The target was UPF0102 protein A2W19_15135, from bacteria.

Target sequence: MSNESSKELGESGEKCAAAFLNEKSFDILKRNFRYGRSGEIDIIAKRNNLIVFVEVKNRTSDRFGGALYSISSKKKRNLKLAAKAFLSFHPEYNRPDYTFRFDLISITDNTVEWIEDIVR

Starting minibinder sequence: MSEEEIVDLLEKVLSSLASDPEKASKAAEELVEGNKNDLEKLKEIREILNEGVGDLVDSTPDDKIVDRMIKLHGKYRKLLDEAIEKAEKQ

A model of the two together, with the target as the first chain:
Amino acid sequence: MSNESSKELGESGEKCAAAFLNEKSFDILKRNFRYGRSGEIDIIAKRNNLIVFVEVKNRTSDRFGGALYSISSKKKRNLKLAAKAFLSFHPEYNRPDYTFRFDLISITDNTVEWIEDIVR
Amino acid sequence: MSEEEIVDLLEKVLSSLASDPEKASKAAEELVEGNKNDLEKLKEIREILNEGVGDLVDSTPDDKIVDRMIKLHGKYRKLLDEAIEKAEKQ
Repeated sequence: MSNESSKELGESGEKCAAAFLNEKSFDILKRNFRYGRSGEIDIIAKRNNLIVFVEVKNRTSDRFGGALYSISSKKKRNLKLAAKAFLSFHPEYNRPDYTFRFDLISITDNTVEWIEDIVR
Repeated sequence: MSEEEIVDLLEKVLSSLASDPEKASKAAEELVEGNKNDLEKLKEIREILNEGVGDLVDSTPDDKIVDRMIKLHGKYRKLLDEAIEKAEKQ
């Protein structure tokens, strides 16, 4: 139990986040999208003409002072890279009538925190 | 198309993607055309390019070069996906 892989725990939180997004009327377009070794987006979802690229954080405790998050410049670059690749592979979504946003879903115990627009 | 020819063209795509986009694009088009009737090879080429271009992007610090490489990769992915779809209908 204590040696459960981070991959298995991440997948459980990711399923929770996907269910949360479905409840908010998003359709899940893709999970675990990867580009290169560094580019990864946990969930890509769409609601009308809004496409969100979602990072999922599975937190076991509130050790760092609450629901605040920090995203390094390297992580921001990697999220943007993966998003650019996704849109390059899916030109049907790469149109002026679509709006794109990066969001964070943080899961702590039984609490889901949704933070919109984490990358400018 | 022989495996040797495929490997040579794949290497040409990857080695030219940043420095000579026209050469890379020509090699990518040859890969797709030369394998258009071989569904398994088309899928293998798609996977190798996905990994190979991703690795190049990871090691490239200039964002303008990275953006151009991603745009070209999307073009090649479209060609491959179209060819794969056609081959699947056979």

All structures and binding outcomes described here were computed, and none has been measured.

## Ile70Asn

In the Ile70Asn variant, the binder's predicted hold on the target was far weaker. In the starting design, Ile70 on helix 4 lay against target Tyr35, Lys84 and Ala85, and its backbone hydrogen-bonded to target Ser88. With asparagine, the binder could not be placed reliably, probably because a polar amide is a poor substitute for a branched hydrocarbon on this surface. The starting design remained the parent, the best design so far and the basis for the next variant.

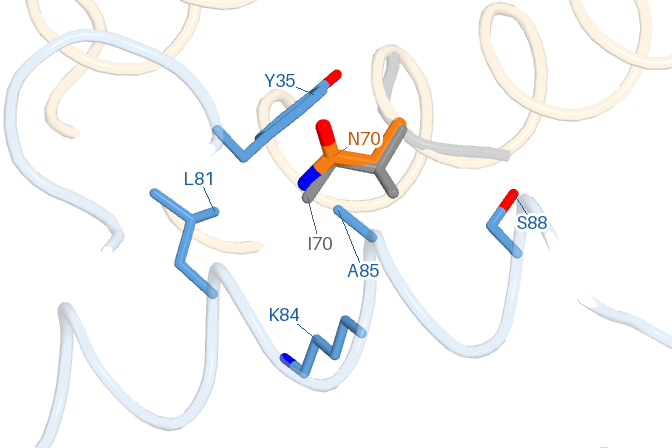
Ile70Asn overlaid on the parent's pose, with the old side chain gray, the new one orange, and target Tyr35, Leu81, Lys84, Ala85 and Ser88 blue. Here and below, any dashes link polar atoms that lie close in one sampled model; only those that persist from model to model count as bonds in the text.

## Glu30Lys

Introduced into this binder, Glu30Lys was an essentially neutral change for predicted binding. Position 30 lies on helix 2, where neither glutamate nor lysine made a lasting contact with the target. The charge reversal was probably too remote to matter, and it was not kept.

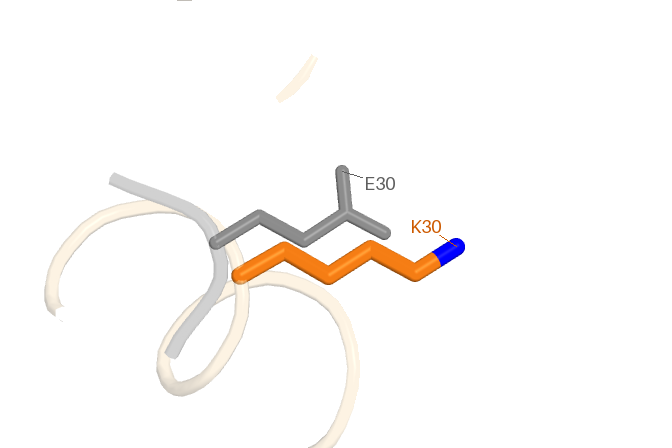
Glu30Lys, with no target residue near enough to draw.

## Val53Trp

The modelled interface for Val53Trp was far worse than that of the parent. Val53, on helix 3, only grazed target Tyr35, yet tryptophan left the binder without a dependable binding mode. A light contact does not imply spare room, and the bulky indole may have crowded either the tyrosine or the binder's own helices.

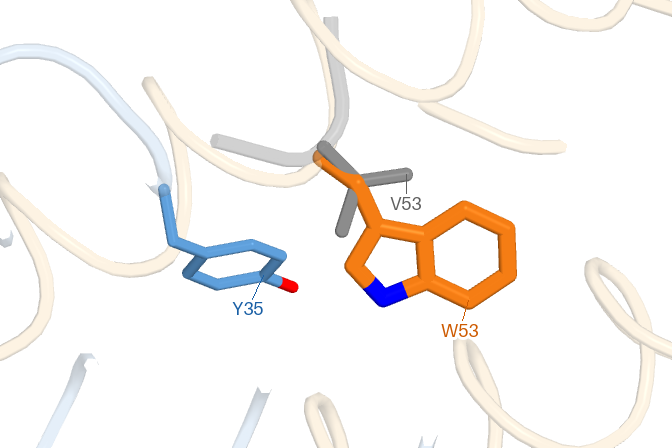
Val53Trp beside target Tyr35.

## Asp55Ser + Lys71Ala

In the Asp55Ser + Lys71Ala variant, the binder was predicted to hold the target far more strongly. Asp55 on helix 3 had brushed target Gly36 and Arg37, whereas serine made no consistent contact. On helix 4, position 71 stayed in marginal contact with target Ser88. Elsewhere, binder Asp67 gained packing against target Lys84, and binder Asp58 lost its hydrogen bond to the backbone of target Ser38.

These modest shifts did not readily explain so large a gain, and neither mutation could be credited alone. Both were carried into the new parent.

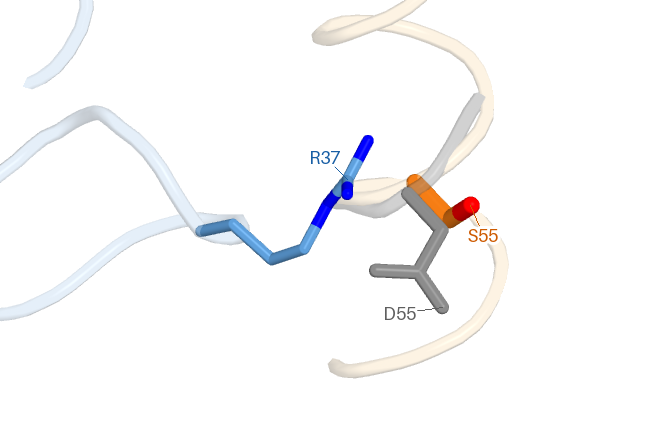
Asp55Ser, one of the paired mutations, beside target Arg37.

## Asn50Val

Asn50Val was a large setback for predicted binding. Asn50 on helix 3 had lightly touched target Phe89, and valine lost that contact. Binder Asp58 recovered its bond to the backbone of target Ser38, but the backbone of binder Gly74 lost a hydrogen bond to target Ser88. Valine branches close to the main chain and may have altered how the helices sat, so a nearby aromatic ring was no guarantee that a hydrophobic residue would help.

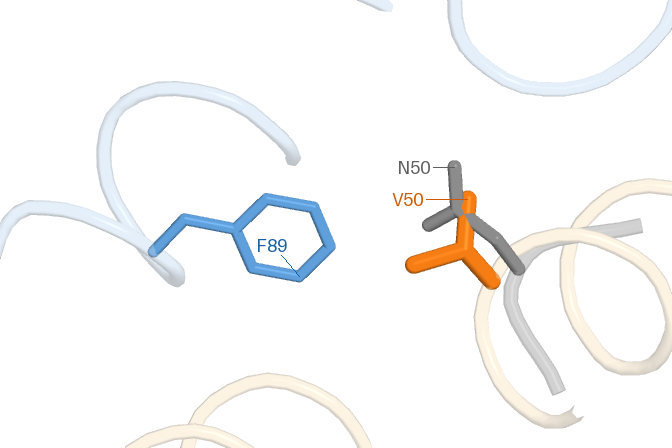
Asn50Val with target Phe89.

## Glu51Arg

The computed interface for Glu51Arg was about equal to that of the parent. Neither glutamate nor arginine at this helix 3 position engaged the target consistently, which probably explained why the charge made little difference in this parent. Glu51 was retained.

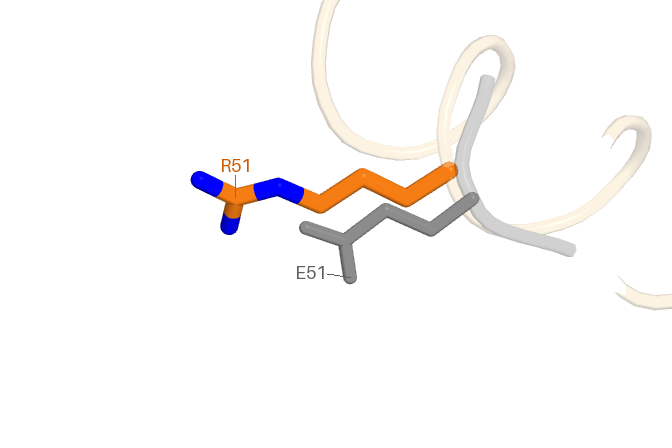
Glu51Arg, with no target residue within drawing range.

## Gly52Glu

In the Gly52Glu variant, the expected hold on the target was weaker. Position 52 on helix 3 had no stable target contact before or after, so the contacts offered no explanation. Any effect was presumably indirect, and the parent kept its glycine.

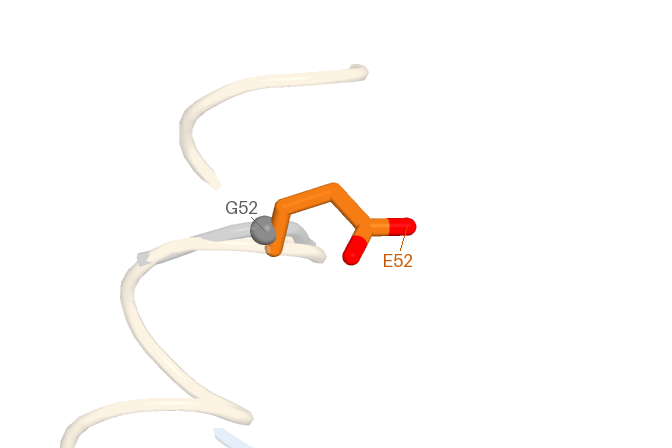
Gly52Glu, with no target residue close enough to show.

## Gly54Ser

Introduced into helix 3, Gly54Ser was a setback for modelled binding. Gly54 had skimmed target Tyr35 and Gly36, and serine packed more fully against the tyrosine. More contact at one residue thus did not make a better interface. Glycine, having no side chain, may have let the helix approach the target in a way that even serine disturbed.

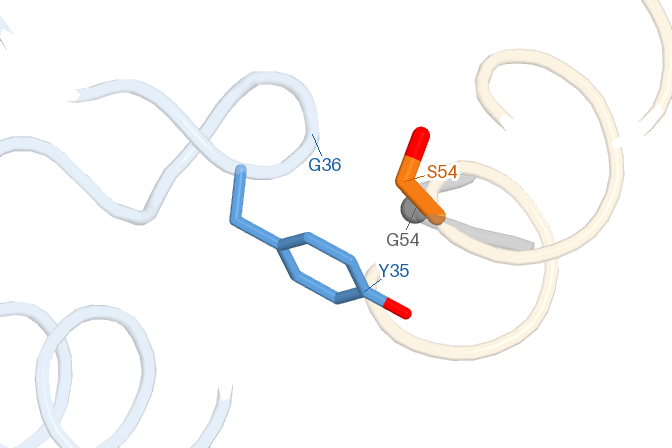
Gly54Ser next to target Tyr35 and Gly36.

## Asp58Ala

The predicted interface for Asp58Ala was better than that of the parent. Asp58 on helix 3 had rested against the target loop at Gly36 and Arg37, hydrogen-bonding to the backbone of the latter. Ala58 instead used its own backbone to bond to target Arg77.

The effects spread along the helix. Binder Asn50 gained hydrogen bonds to the backbone of target Gly36, including one from its own backbone, and binder Glu51 formed a salt bridge with target Arg37. In exchange, helix 4 lost the salt bridge from Asp63 to target Arg77, along with the packing of Asp67 on target Lys84 and of Ile70 on target Ala85. Removing the aspartate plausibly freed the target loop to meet an earlier stretch of helix 3. This variant became the parent.

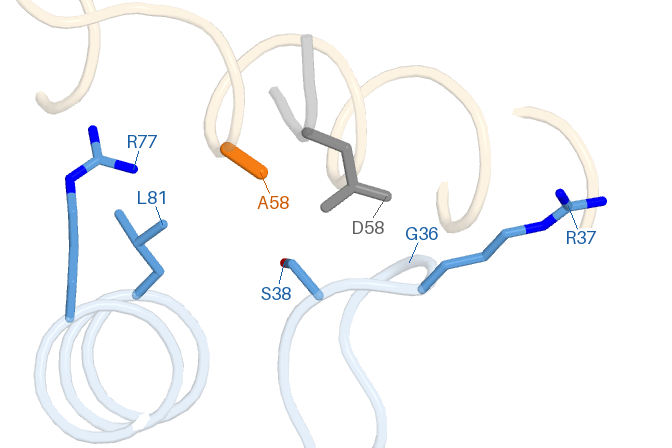
Asp58Ala among target Gly36, Arg37, Ser38, Arg77 and Leu81.

## Val53Ser

In the Val53Ser variant, the computed hold on the target was far weaker. Valine had still made only glancing contact with target Tyr35, but serine gave no trustworthy model of the complex. Since both a small polar residue and a large aromatic one fared badly here, position 53 seemed to need a hydrophobic side chain of modest size, perhaps to support the binder's own packing.

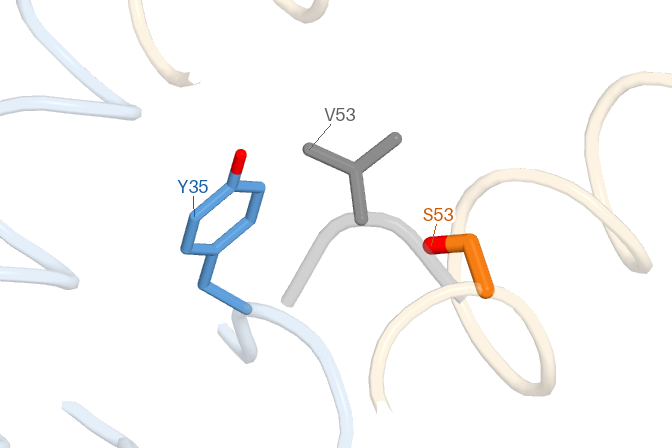
Val53Ser superimposed on the parent's pose, beside target Tyr35.

## Val53Tyr + Gly54Val

Introduced together, Val53Tyr + Gly54Val were a severe setback for predicted binding. In the parent, both residues just reached target Tyr35, and Gly54 also skirted target Gly36 and Ser38. The variant had no reliable placement on the target. Added bulk probably obstructed a close approach, consistent with the earlier enlargements at each position, although the loss could not be divided between the two mutations.

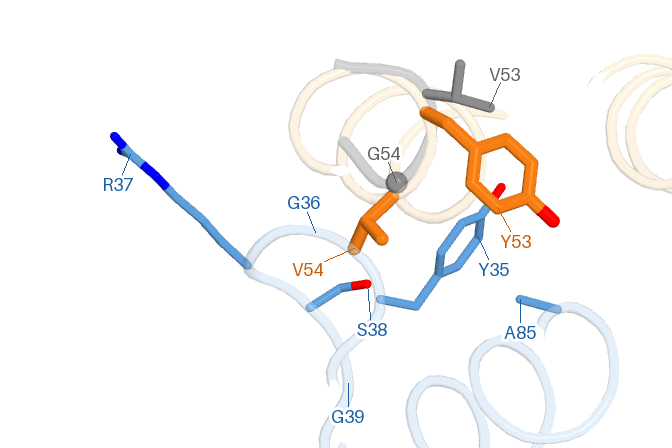
Val53Tyr + Gly54Val overlaid on the parent's pose, with target Tyr35 through Gly39 and Ala85.

## Glu51Trp

The modelled interface for Glu51Trp was roughly level with that of the parent. The salt bridge from Glu51 to target Arg37 gave way to tryptophan packing against the same arginine, and binder Asn50 lost a hydrogen bond to the backbone of target Gly36. Aromatic rings can lie favorably against arginine, so one kind of contact may have compensated for another. The mutation was not adopted.

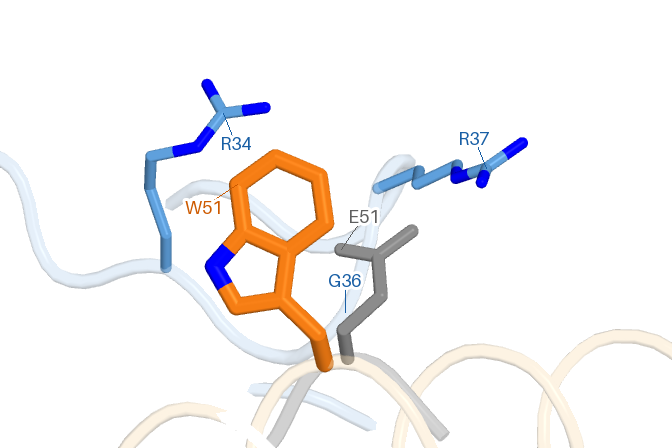
Glu51Trp with target Arg34, Gly36 and Arg37.

## Val57Ile

In the Val57Ile variant, the binder's predicted grip was much weaker. Val57 on helix 3 had nestled against target Tyr35 and Leu81, with its backbone hydrogen-bonded to target Arg77. Isoleucine kept the packing but lost that bond. Binder Ala58 also lost its bond to target Arg77, and binder Asn50 its bonds to target Gly36.

Isoleucine is larger by just one methylene group. In a snug site, that may have been enough to lift the helix away from its partners on either side.

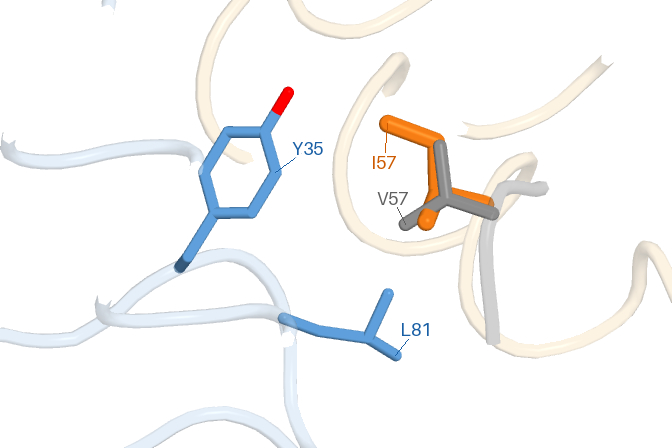
Val57Ile against target Tyr35 and Leu81.

## Glu51Arg + Pro61Leu

Glu51Arg + Pro61Leu was a setback for expected binding. Arg51 gave up the salt bridge to target Arg37 and only brushed target Gly36. In the binder loop after helix 3, Leu61 lost the faint contact that proline had made with target Arg77. The main-chain bond between binder Asn50 and target Gly36 also disappeared, as did the packing of binder Ile70 on target Tyr35.

Glu51Arg had been neutral before the salt bridge existed. It may now have been costly, but Pro61Leu could also have been responsible.

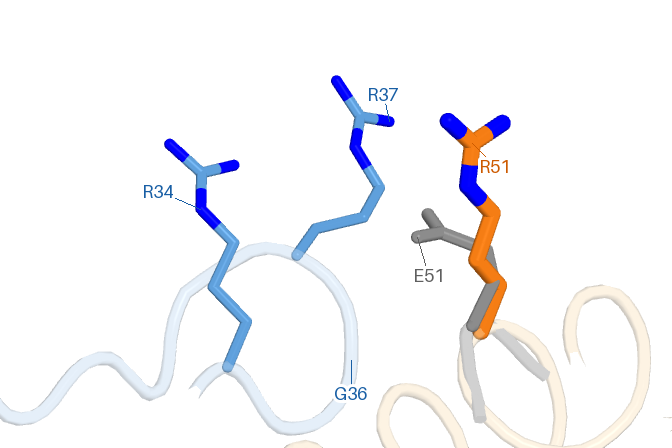
Glu51Arg, one of the paired mutations, with target Arg34, Gly36 and Arg37.

## Ser55Asp

The computed interface for Ser55Asp was better than that of the parent. Serine had made no regular target contact, while the restored aspartate packed against target Arg37, formed a salt bridge with it and hydrogen-bonded to its backbone. These gains apparently outweighed the loss of a bond from binder Asn50 to target Gly36 and of packing between binder Ile70 and target Tyr35.

The same aspartate had scarcely reached Arg37 in the starting design, which suggested that the rearrangement accompanying Asp58Ala had given it a new role. The reversion was carried forward.

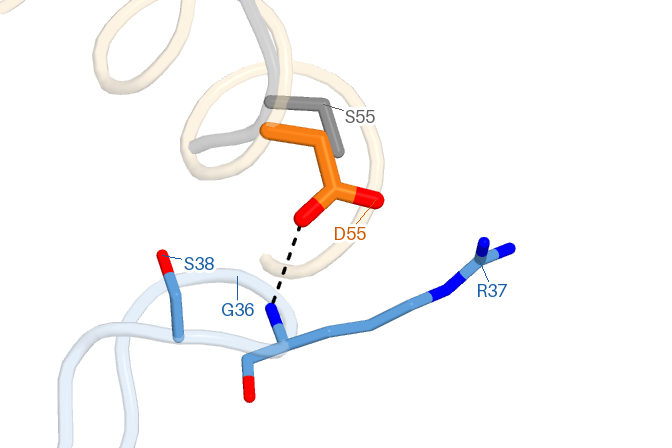
Ser55Asp beside target Gly36, Arg37 and Ser38.

## Asn50Lys

In the Asn50Lys variant, the modelled hold on the target was essentially unchanged. Like asparagine, lysine hydrogen-bonded to the backbone of target Arg34 and made a main-chain bond with target Gly36. It added packing against target Phe33 and Arg34, and binder Ile70 regained its packing on target Tyr35, without a net benefit. Position 50 appeared to tolerate a flexible hydrogen-bond donor, whereas valine had fared poorly in an earlier parent. Asn50 stayed.

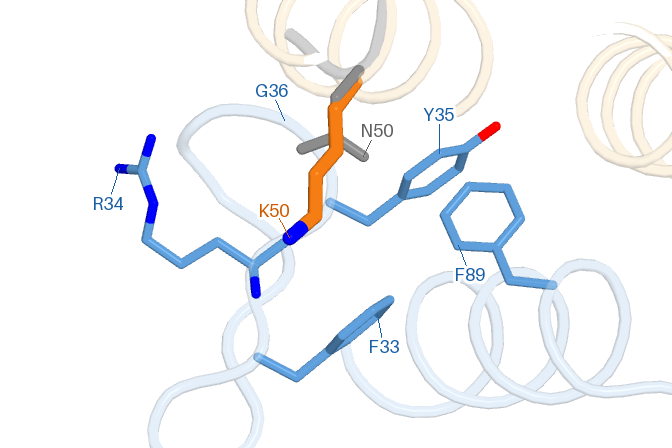
Asn50Lys with target Phe33, Arg34, Tyr35, Gly36 and Phe89.

## His73Phe

Introduced into helix 4, His73Phe was a major setback for predicted binding. His73 had packed against target Tyr35 and Phe89 while hydrogen-bonding to the tyrosine. With phenylalanine, no convincing bound arrangement emerged. Its ring is aromatic too, but is somewhat larger and lacks nitrogen atoms, so the missing hydrogen bond was a likely cause, possibly compounded by a poorer fit.

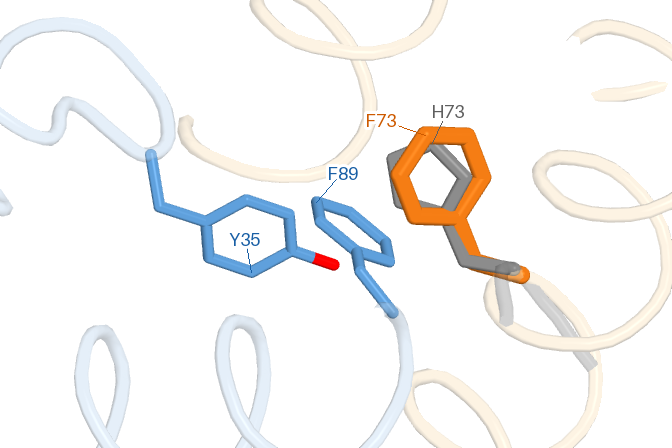
His73Phe laid over the parent's pose, with target Tyr35 and Phe89.

## Gly52Glu in a later parent

The predicted interface for Gly52Glu was this time about equal to that of the parent, and the mutation was not kept. Again, neither residue had a persistent target contact. The contacts did not reveal why the earlier penalty had vanished, but the difference suggested that a mutation's effect depended on the sequence around it.

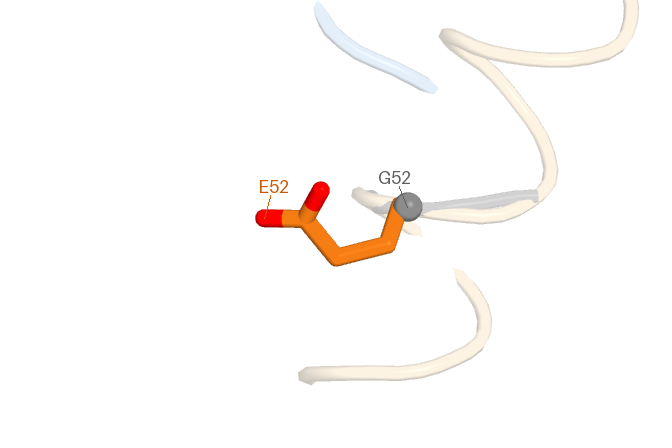
Gly52Glu, with no target residue near enough to appear.

## The resulting design and what the target favored

The best design overall was the variant produced by Ser55Asp. Because position 55 had returned to aspartate, it differed from the start only by Asp58Ala + Lys71Ala. Its predicted binding was far better than that of the starting design, and its interface was modelled with confidence.

Final sequence: MSEEEIVDLLEKVLSSLASDPEKASKAAEELVEGNKNDLEKLKEIREILNEGVGDLVASTPDDKIVDRMIALHGKYRKLLDEAIEKAEKQ

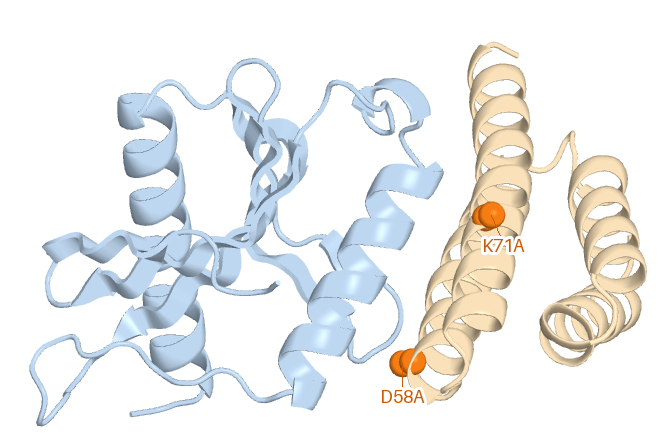
The whole final complex, with the target pale blue, the binder pale orange, and the side chains changed by Asp58Ala + Lys71Ala as orange spheres.

The predictions favored a close fit of binder helices 3 and 4 around target Tyr35 and the neighboring target helix. This called for a compact hydrophobic Val57 against target Tyr35 and Leu81, a nonpolar Ile70 against target Lys84 and Ala85, and a hydrogen-bonding ring, His73, against target Tyr35 and Phe89. The binder's own Arg77 also packed against that phenylalanine. Val53 and Gly54 were best left unchanged despite their sparse contacts.

Around this center, the favored design paired acidic side chains with the target's basic ones: Glu51 and Asp55 with target Arg37, and Asp67 with target Lys84. Tryptophan was tolerated at binder position 51, and either asparagine or lysine at position 50 could bond to the target backbone at Arg34 and Gly36. Alanine was preferred to aspartate at position 58, while Ala71 was never tested alone. The binder's backbone supplied further bonds, from Ala58 and Thr60 to target Arg77 and from Ile70 and Gly74 to target Ser88.

The predictions argued against extra bulk at binder positions 53, 54 and 57, small polar replacements at 53 and 70, valine at 50, and a ring unable to hydrogen-bond at 73.